# Side-chain swaps in a nanobody designed against a DUF3006 protein

The starting design is a 124-residue nanobody (VHH) modelled against the β-strands of a DUF3006 domain-containing protein from *Oceanobacillus iheyensis*.

Starting nanobody: QVQLQQSGGGLVQAGGSLRLSCAASGRIFDYVVFGWFRQAPGKEREFVGGISFFRDTTTYADSVRGRFTISRDDAKATVYLQMNSLKPEDTAVYYCATGFSTTGLGRADNYDIWGQGTQVTVSS

Target: MKGIIDRFEKDFAVILVEEQQKEYVLQKSNLPTGCTINSVVQIDERNGQLHVTLDYQQKKQLQDKATALRKALLNKKNPSKLKRKK

Structure prediction before any mutation:
Amino acid sequence: MKGIIDRFEKDFAVILVEEQQKEYVLQKSNLPTGCTINSVVQIDERNGQLHVTLDYQQKKQLQDKATALRKALLNKKNPSKLKRKK
Amino acid sequence: QVQLQQSGGGLVQAGGSLRLSCAASGRIFDYVVFGWFRQAPGKEREFVGGISFFRDTTTYADSVRGRFTISRDDAKATVYLQMNSLKPEDTAVYYCATGFSTTGLGRADNYDIWGQGTQVTVSS
């Protein structure tokens, strides 16, 4: 199931799971490194344990799209502003 | 597979006391909520009480408030139900359950792992 980290309280992370309309609470030590508020995580129950992985790919895709757009806007400004090299 | 091990049930006379235990087997204890439920013959399962380790809150059903107390031993990954002033109406199979959702301690669907059940019989 997919969740979003809503907040941290002491040693706990509060995760919202919209699909189930539930709030889940996990110890921060059970989260993968790099989790922050608004991180998207995948939560899977296997063998009676919760397995949490960070959805890094979606975050990277949004960052890459923003970078490409910024380049496109700069290229529209004219080659003469790109340092007039040749 | 993670399991909850229950103990402490049995036969007791009305007015007596029992303490039920619920221990998580063989795993790091990361669950944040525990609930106690009971089911008498021919009746639906009902909430007895629950505890949240997240904010150290405890909730009881009205029928047991003031008579039952939930406590915990974090070192043993064990939750207890102390039952005092027992009545014949408390006769049931008692179940403990644990999970990660704090959305409602009294909702059985918020619990992912359940104990095997323990019979409590209160004679008049």
């Amino acid at each position: 199931m997919k969740g979003i980290i809503d907040r941290f309280e002491k040693d706990f992370a509060v995760i919202l799971v919209e699909e189930q309309q539930k709030e889940y609470v996990l110890q921060k030590s059970n989260l993968p490194t790099g989790c922050t508020i608004n991180s998207v995580v995948q939560i899977d129950e296997r063998n009676g344990q919760l397995h949490v992985t960070l959805d890094y790919q979606q975050k990277k895709q949004l960052q890459d799209k923003a970078t490409a757009l910024r380049k496109a806007l700069l290229n529209k400004k004219n080659p003469s502003k790109l340092k007039r090299k040749k | 597979q993670v399991q909850l091990q229950q103990s402490g049930g049995g036969l007791v006379q009305a007015g007596g006391s029992l303490r039920l235990s619920c221990a998580a087997s063989g795993r790091i204890f990361d669950y944040v909520v525990f609930g106690w439920f009971r089911q008498a013959p021919g009746k639906e399962r009902e909430f007895v009480g629950g505890i949240s380790f997240f904010r150290d809150t405890t909730t009881y059903a009205d029928s047991v408030r003031g008579r039952f107390t939930i406590s915990r031993d974090d070192a043993k990954a064990t939750v207890y139900l102390q039952m005092n002033s027992l009545k014949p109406e408390d006769t049931a199979v008692y179940y403990c359950a644990t999970g990660f959702s704090t959305t409602g301690l009294g909702r059985a669907d918020n619990y992912d792992i359940w104990g095997q059940g323990t019979q409590v019989t209160v004679s008049s």

Numbering runs sequentially along each chain, not by an antibody scheme. Every structure and outcome here reflects how a predictive model sees the interface, and none comes from an experiment.

CDR3 lies along a target strand, with binder F100 and T102 making backbone-to-backbone hydrogen bonds to target V25 and E23, respectively. From CDR2, F54 rests on target E9, F12, V14 and V25, while binder R55 forms a salt bridge with target E9. In CDR1, V32 touches target F12 and V25, and binder D30 hydrogen-bonds to target N30.

Each mutant is built from, and compared with, the best design so far, called the parent sequence. All swaps are in the binder.

## F53→L + F100→I + I113→E

Binder F100 lies against target Y24, L26 and L50, whereas binder F53 and I113 only graze target F12 and G48, respectively. Predicted affinity is lower for this mutant. It cannot be placed reliably on the target; losing the ring at the most engaged of the three positions is a plausible but unisolated cause.

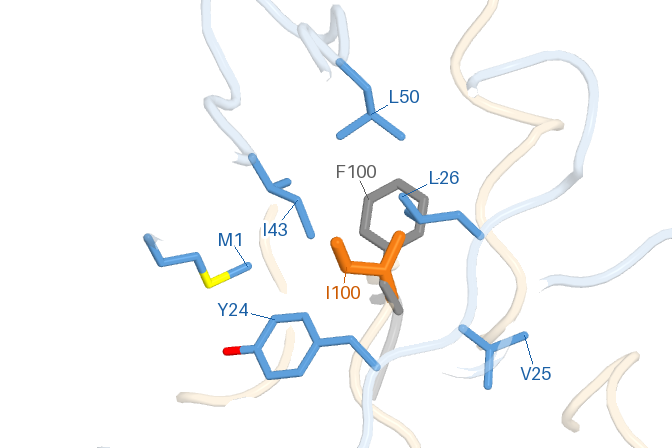
F100→I, with the old side chain in gray, the new one in orange and target residues, including Y24, L26 and L50, in blue. Each close-up shows one of several predicted models, with close polar atoms joined by dashes; the text counts only contacts that most of the models share.

## Y31→K + T103→K

Binder Y31 and T103 hydrogen-bond to the target backbone at G48 and E23, respectively. The two lysines are expected to reduce affinity. No dependable binding mode emerges, perhaps because a long, flexible lysine cannot reproduce threonine's short reach to the strand, though either swap could be responsible.

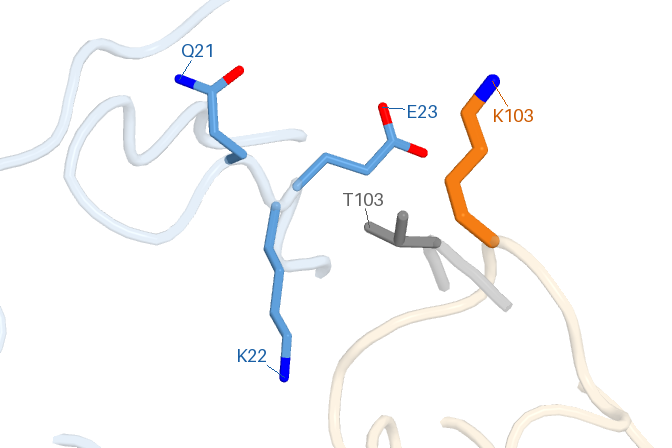
T103→K beside target Q21, K22 and E23.

## R27→S

Binder R27, in CDR1, makes only glancing contact with target Q49. Serine leaves predicted affinity about the same, and the parent sequence is kept. The new residue has no lasting partner, as suits a peripheral position.

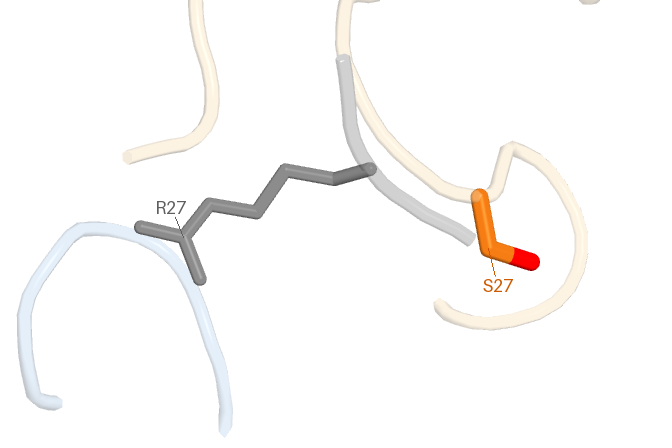
R27→S, with the old binder laid onto the new pose and no target residue near enough to draw.

## F100→H

Binder F100 pairs with the backbone of target V25 and sets its ring against target Y24, L26 and L50. With histidine, predicted affinity is essentially unchanged, and the swap is not adopted. H100 keeps the backbone bond and the packing with target Y24 and L50, though not L26. A smaller, more polar ring apparently does much the same job.

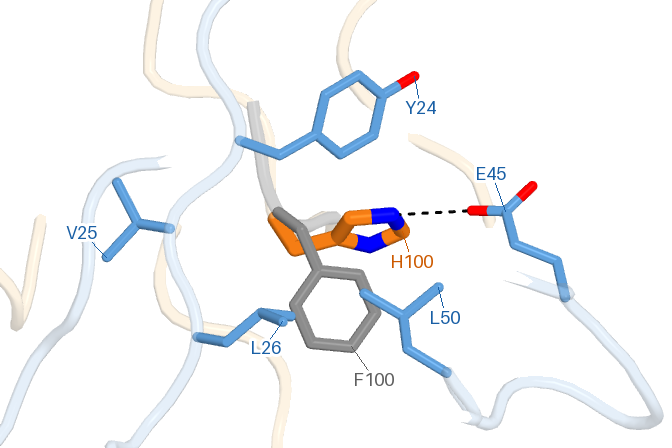
F100→H among target Y24, V25, L26, E45 and L50.

## Y31→N + V32→Y + F100→W

In the parent sequence, Y31 bonds to the backbone of target G48, V32 touches target F12 and V25, and F100 covers target Y24, L26 and L50. Together the swaps are expected to reduce affinity. The modelled complex is uncertain; enlarging two already packed side chains may crowd the interface.

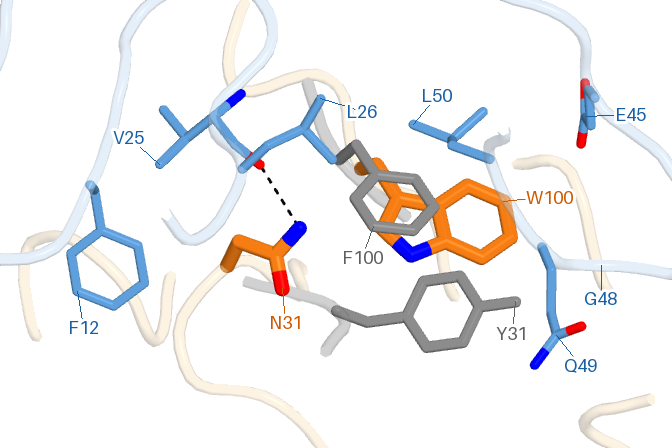
F100→W and Y31→N, with target residues including F12, V25, G48 and L50.

## F54→T + T103→H

Binder F54 spans target E9, F12, V14 and V25, and binder T103 bonds to the backbone of target E23. This mutant has lower predicted affinity and no well-defined placement. Threonine probably covers less of the largely nonpolar patch than phenylalanine does, but the histidine may also contribute.

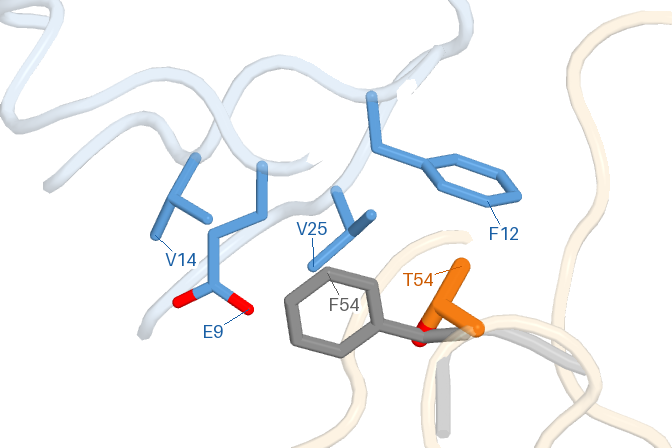
F54→T near target E9, F12, V14 and V25, with the mutant laid onto the earlier design's pose.

## S101→Y

Binder S101 sits between the two strand-pairing residues of CDR3 and hydrogen-bonds to the backbone of target E23. Tyrosine alone is expected to reduce affinity. The nanobody no longer settles into a trustworthy orientation, which suggests too little room for a large ring so near the paired backbones.

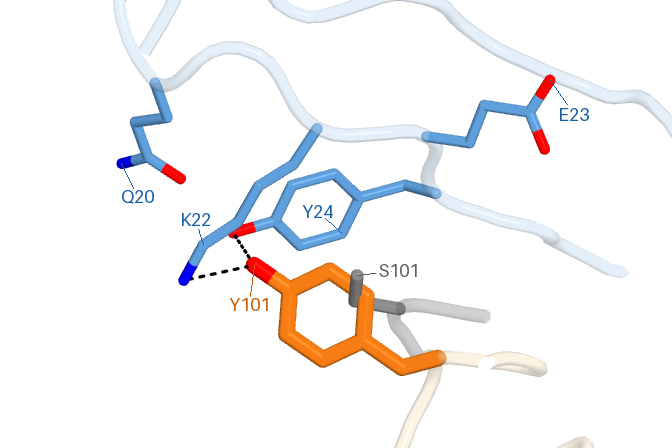
S101→Y next to target Q20, K22, E23 and Y24.

## R27→N + F54→W + R55→D

Binder R27 brushes target Q49, binder F54 covers the patch around target F12, and binder R55 pairs with target E9 while lying near the like-charged target R7. Predicted affinity is lower after these swaps. The new contacts cannot be read with confidence. Aspartate might suit target R7, but it would trade a salt bridge for repulsion from target E9, and tryptophan adds bulk next door.

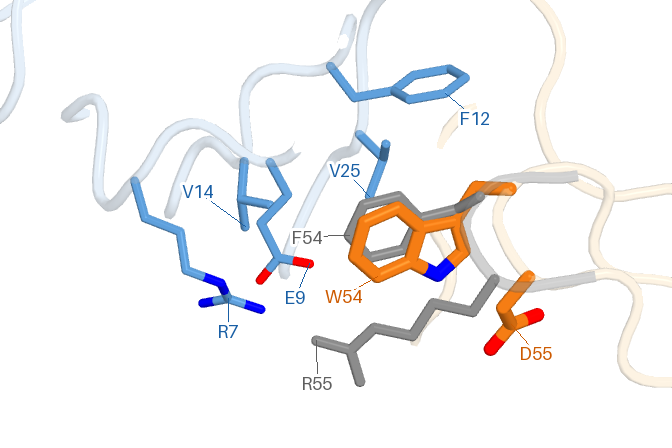
F54→W and R55→D facing target R7, E9, F12, V14 and V25.

## F29→H + F54→Q + S101→M

Binder F29 scarcely reaches target Q27, binder F54 rests on the target F12 patch, and binder S101 bonds to the backbone of target E23. The combination is expected to reduce affinity. Its geometry is unresolved, but a polar amide on nonpolar surface and a long side chain at position 101 are both possible liabilities.

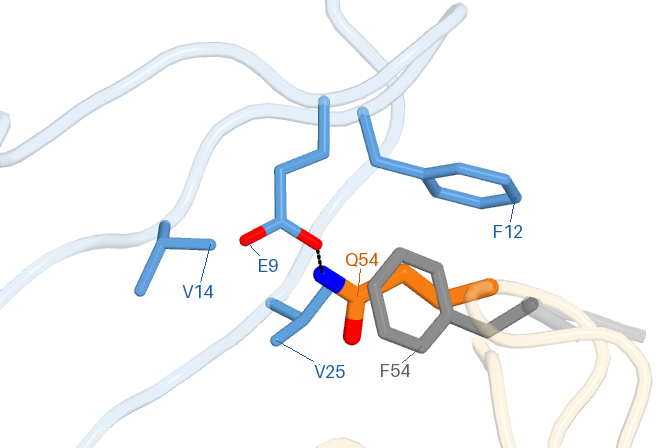
F54→Q over target E9, F12, V14 and V25.

## Y31→V + L105→I

Binder Y31 bonds to the backbone of target G48, while binder L105, in CDR3, has no persistent contact. Predicted affinity holds about level, so the parent sequence stays. Neither new residue steadily engages the target. Binder F100 trades target L26 for G48 and Q49, and binder T103 gains packing with target K22. Binder V32 loses target F12, and binder T102 loses its side-chain bond to target E23. These shifts may offset one another, and the tyrosine's bond appears dispensable.

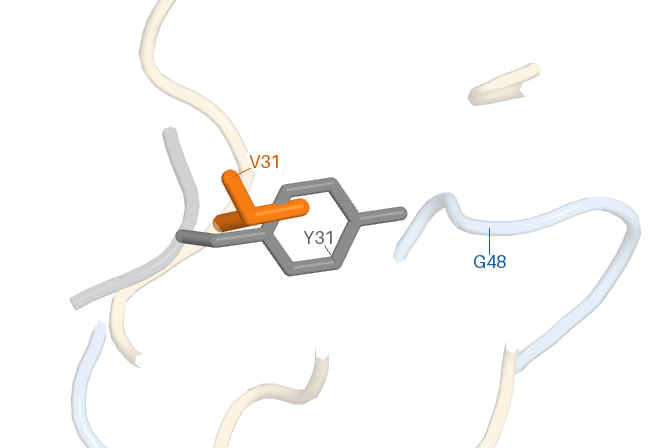
Y31→V near target G48.

## F54→M + F100→L + T102→S

The two binder phenylalanines cover the patches around target F12 and L50, and binder T102 bonds to target E23 while touching target V25. For this mutant, predicted affinity is lower. No reliable complex is obtained. Removing two rings and a methyl group may thin the packing in several places at once.

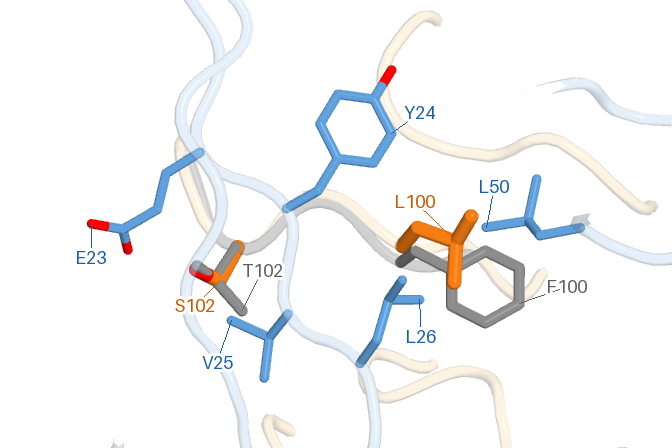
F100→L and T102→S by target E23, Y24, V25, L26 and L50, with the mutant laid onto the earlier design's pose.

## F100→V + T103→A

Binder F100 contacts target Y24, L26 and L50, and binder T103 bonds to the backbone of target E23. Shortening both is expected to reduce affinity. The placement is doubtful, plausibly because valine lacks the ring's reach and alanine has no hydroxyl to offer the strand.

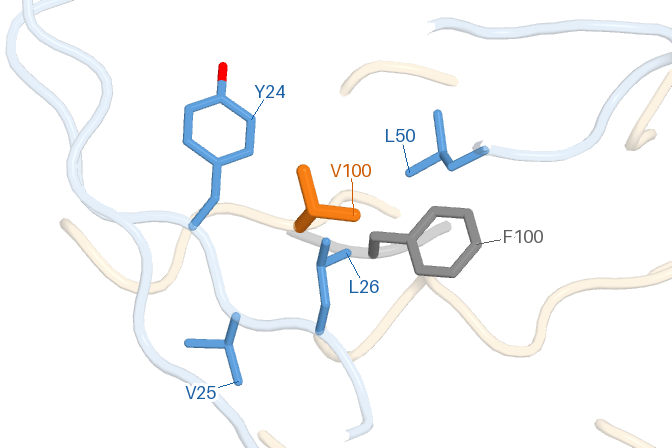
F100→V with target Y24, V25, L26 and L50.

## T102→V

Binder T102 bonds to target E23 through both backbone and side chain, and leans on target V25. Little changes in predicted affinity, and the parent sequence is retained. Valine, similar in shape, preserves the backbone bond and the packing, so the lost hydroxyl seems to add little.

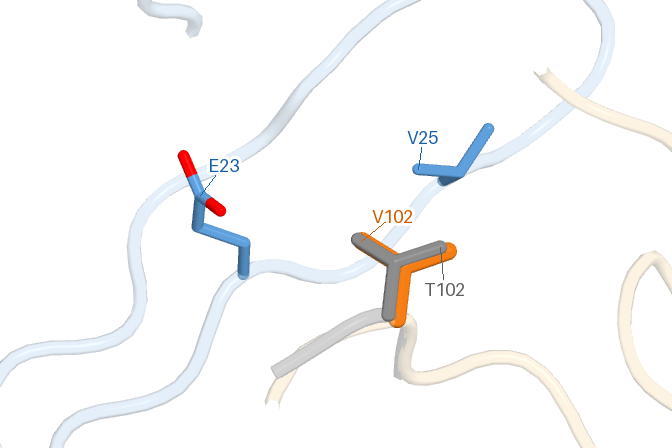
T102→V alongside target E23 and V25.

## V32→I + D112→Y

Binder V32 touches target F12 and V25, and binder D112, in CDR3, holds its negative charge close to target E45. This pair is expected to enhance affinity, and the mutant becomes the parent sequence.

I32 keeps the same partners, while Y112 packs against target E45, G48 and L50. Binder T103 gains contact with target K22, although binder R107 also brings a like charge near that lysine. Relief of repulsion between the two acids is a likely reason for the gain, but added nonpolar surface from either swap may share in it.

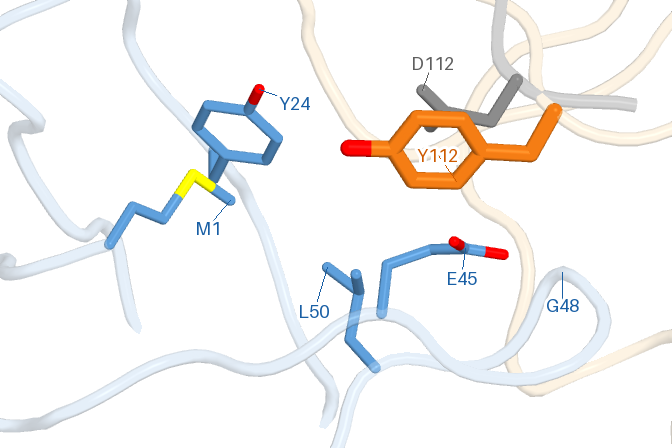
D112→Y with target residues including Y24, E45, G48 and L50.

## S101→V + T102→V + Y112→S

In the new parent sequence, S101 bonds to the backbone of target E23 and touches target Y24. Binder T102 also bonds to target E23, and binder Y112 lies on target E45, G48 and L50. Predicted affinity is much higher, and all three swaps are carried forward.

V101 nestles against target K22 and Y24. Binder V102 retains its backbone bond and packs with target E23 and V25, and binder S112 hydrogen-bonds to target E45. Elsewhere, binder I32 picks up target L26 as binder F100 leaves it and gains target E45. Target K22 loses both its like-charged neighbor, binder R107, and a salt bridge with binder D109.

Valines favor an extended backbone and may shield the strand pairing, while serine gives the target acid a polar partner. T102→V was neutral alone in the starting design, so the gain probably involves the other swaps or their combination.

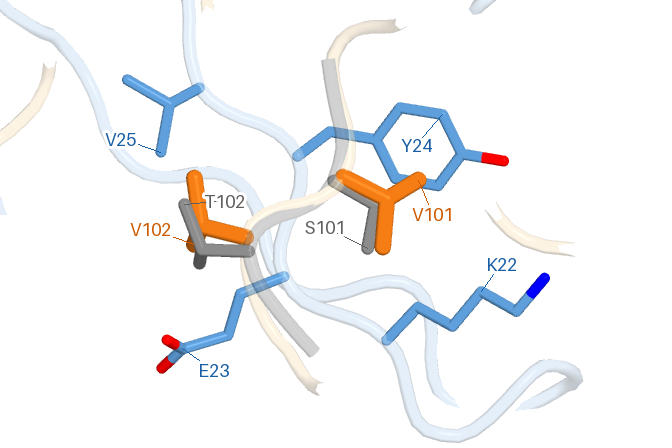
S101→V and T102→V along target K22, E23, Y24 and V25.

## F100→M + T103→I + N110→R

Binder F100 now contacts target E45, Q49 and L50. Binder T103 bonds to the backbone of target E23, and binder N110, also in CDR3, bonds to target K22. These swaps are expected to reduce affinity sharply, and they are discarded. No credible arrangement remains to inspect. Arginine would put a positive charge beside a lysine, while the other swaps remove a ring and a hydroxyl; any of these could matter.

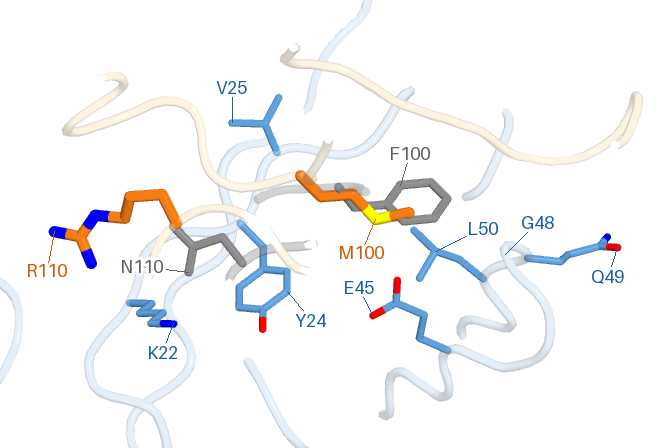
F100→M and N110→R, with target residues including K22, Y24, E45 and L50.

## F100→H in the current parent sequence

Binder F100 pairs with the backbone of target V25, and its ring lies against target E45, Q49 and L50. With histidine, predicted affinity is higher, and the swap joins the parent sequence.

H100 keeps the backbone bond and the packing with target Q49 and L50, and adds a hydrogen bond to target E45. The backbone of binder F29 also gains a bond to target Q27. The same swap was neutral in the starting design, where it made no bond to target E45. The intervening swaps seem to have placed the ring where a polar nitrogen is useful.

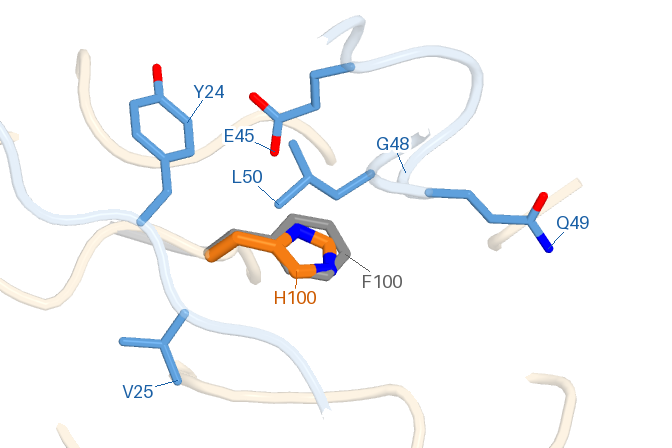
F100→H amid target Y24, V25, E45, G48, Q49 and L50.

## F54→W + N110→S

Binder F54 sits on target E9, F12, V14 and V25, and binder N110 bonds to target K22. Predicted affinity is lower than for the parent sequence, which stands. W54 touches the same residues, but S110 has no steady partner. The backbone of binder D109 gains a bond to target K22, while binder Q1, F29 and T103 each lose a contact. The missing asparagine bond, the larger ring or both could be responsible.

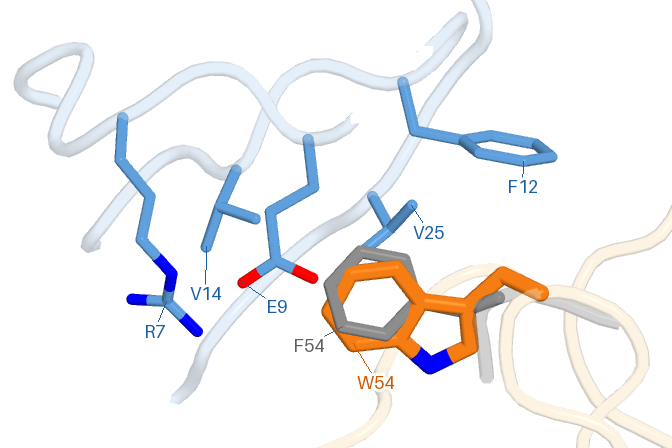
F54→W against target R7, E9, F12, V14 and V25.

## F54→L

This swap alone replaces the ring lying on target E9, F12, V14 and V25. Leucine is expected to reduce affinity and is not kept. It reaches the same residues, so its partners do not explain the result. Binder D30 gains a bond to target N30, but binder V2 loses its backbone pairing with target N47, and binder T103 its packing with target E23. A flat phenyl ring may simply fit this patch more closely.

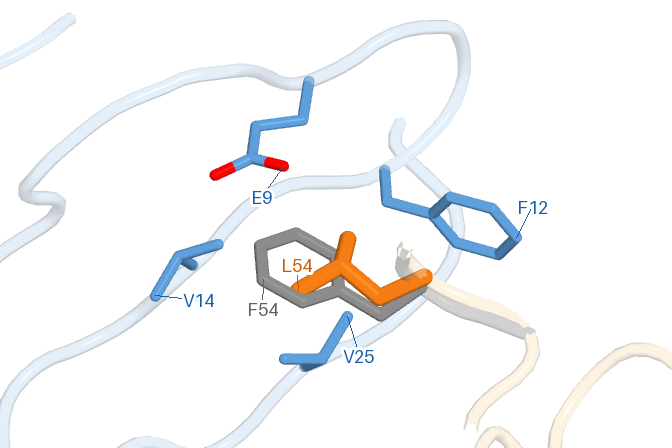
F54→L at target E9, F12, V14 and V25, with the old binder laid onto the new pose.

## The resulting design

The best design carries V32→I + F100→H + S101→V + T102→V + D112→S. Its predicted affinity is much higher than that of the start, and its interface is modelled with confidence.

Final nanobody: QVQLQQSGGGLVQAGGSLRLSCAASGRIFDYIVFGWFRQAPGKEREFVGGISFFRDTTTYADSVRGRFTISRDDAKATVYLQMNSLKPEDTAVYYCATGHVVTGLGRADNYSIWGQGTQVTVSS

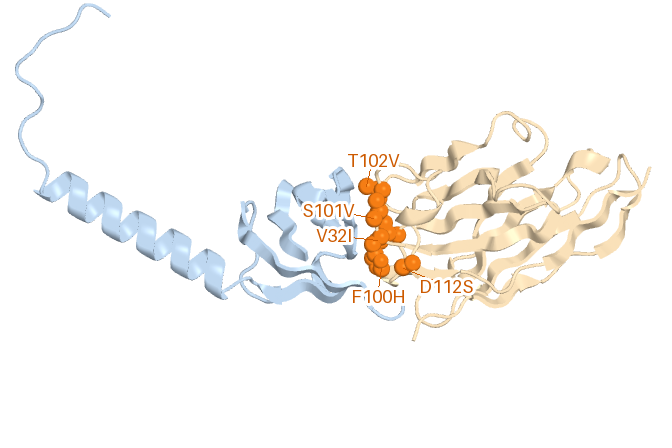
The whole final complex, with the target in pale blue, the binder in pale orange and side chains that differ from the start as orange spheres.

## What this target asks of a binder

The predictions favor a CDR3 whose backbone, at positions 100 and 102, pairs with target V25 and E23. Compact valines at binder positions 101 and 102 suit this strand, whereas tyrosine at 101 is disfavored. Near target E45, they favor hydrogen-bond donors, serine at binder position 112 and histidine at 100, over the starting acid and phenyl ring. Histidine's advantage appears only with the other swaps in place.

On the patch formed by target E9, F12, V14 and V25, the preferred residue is binder F54, flanked by binder I32 and the salt-bridging R55. Every mutant replacing F54 has lower predicted affinity, though only leucine is tested alone. The best design also keeps binder T103 and N110 as polar partners for target E23 and K22, and its N-terminus and I113 rest on the target loop at N47 and G48. Binder positions 27, 31 and 105 appear more forgiving.

On weaker evidence, drawn only from combined swaps, the predictions argue against aliphatic residues or tryptophan at binder position 100, against replacing binder T103 or N110, and against placing like charges beside target E9, K22 or E45.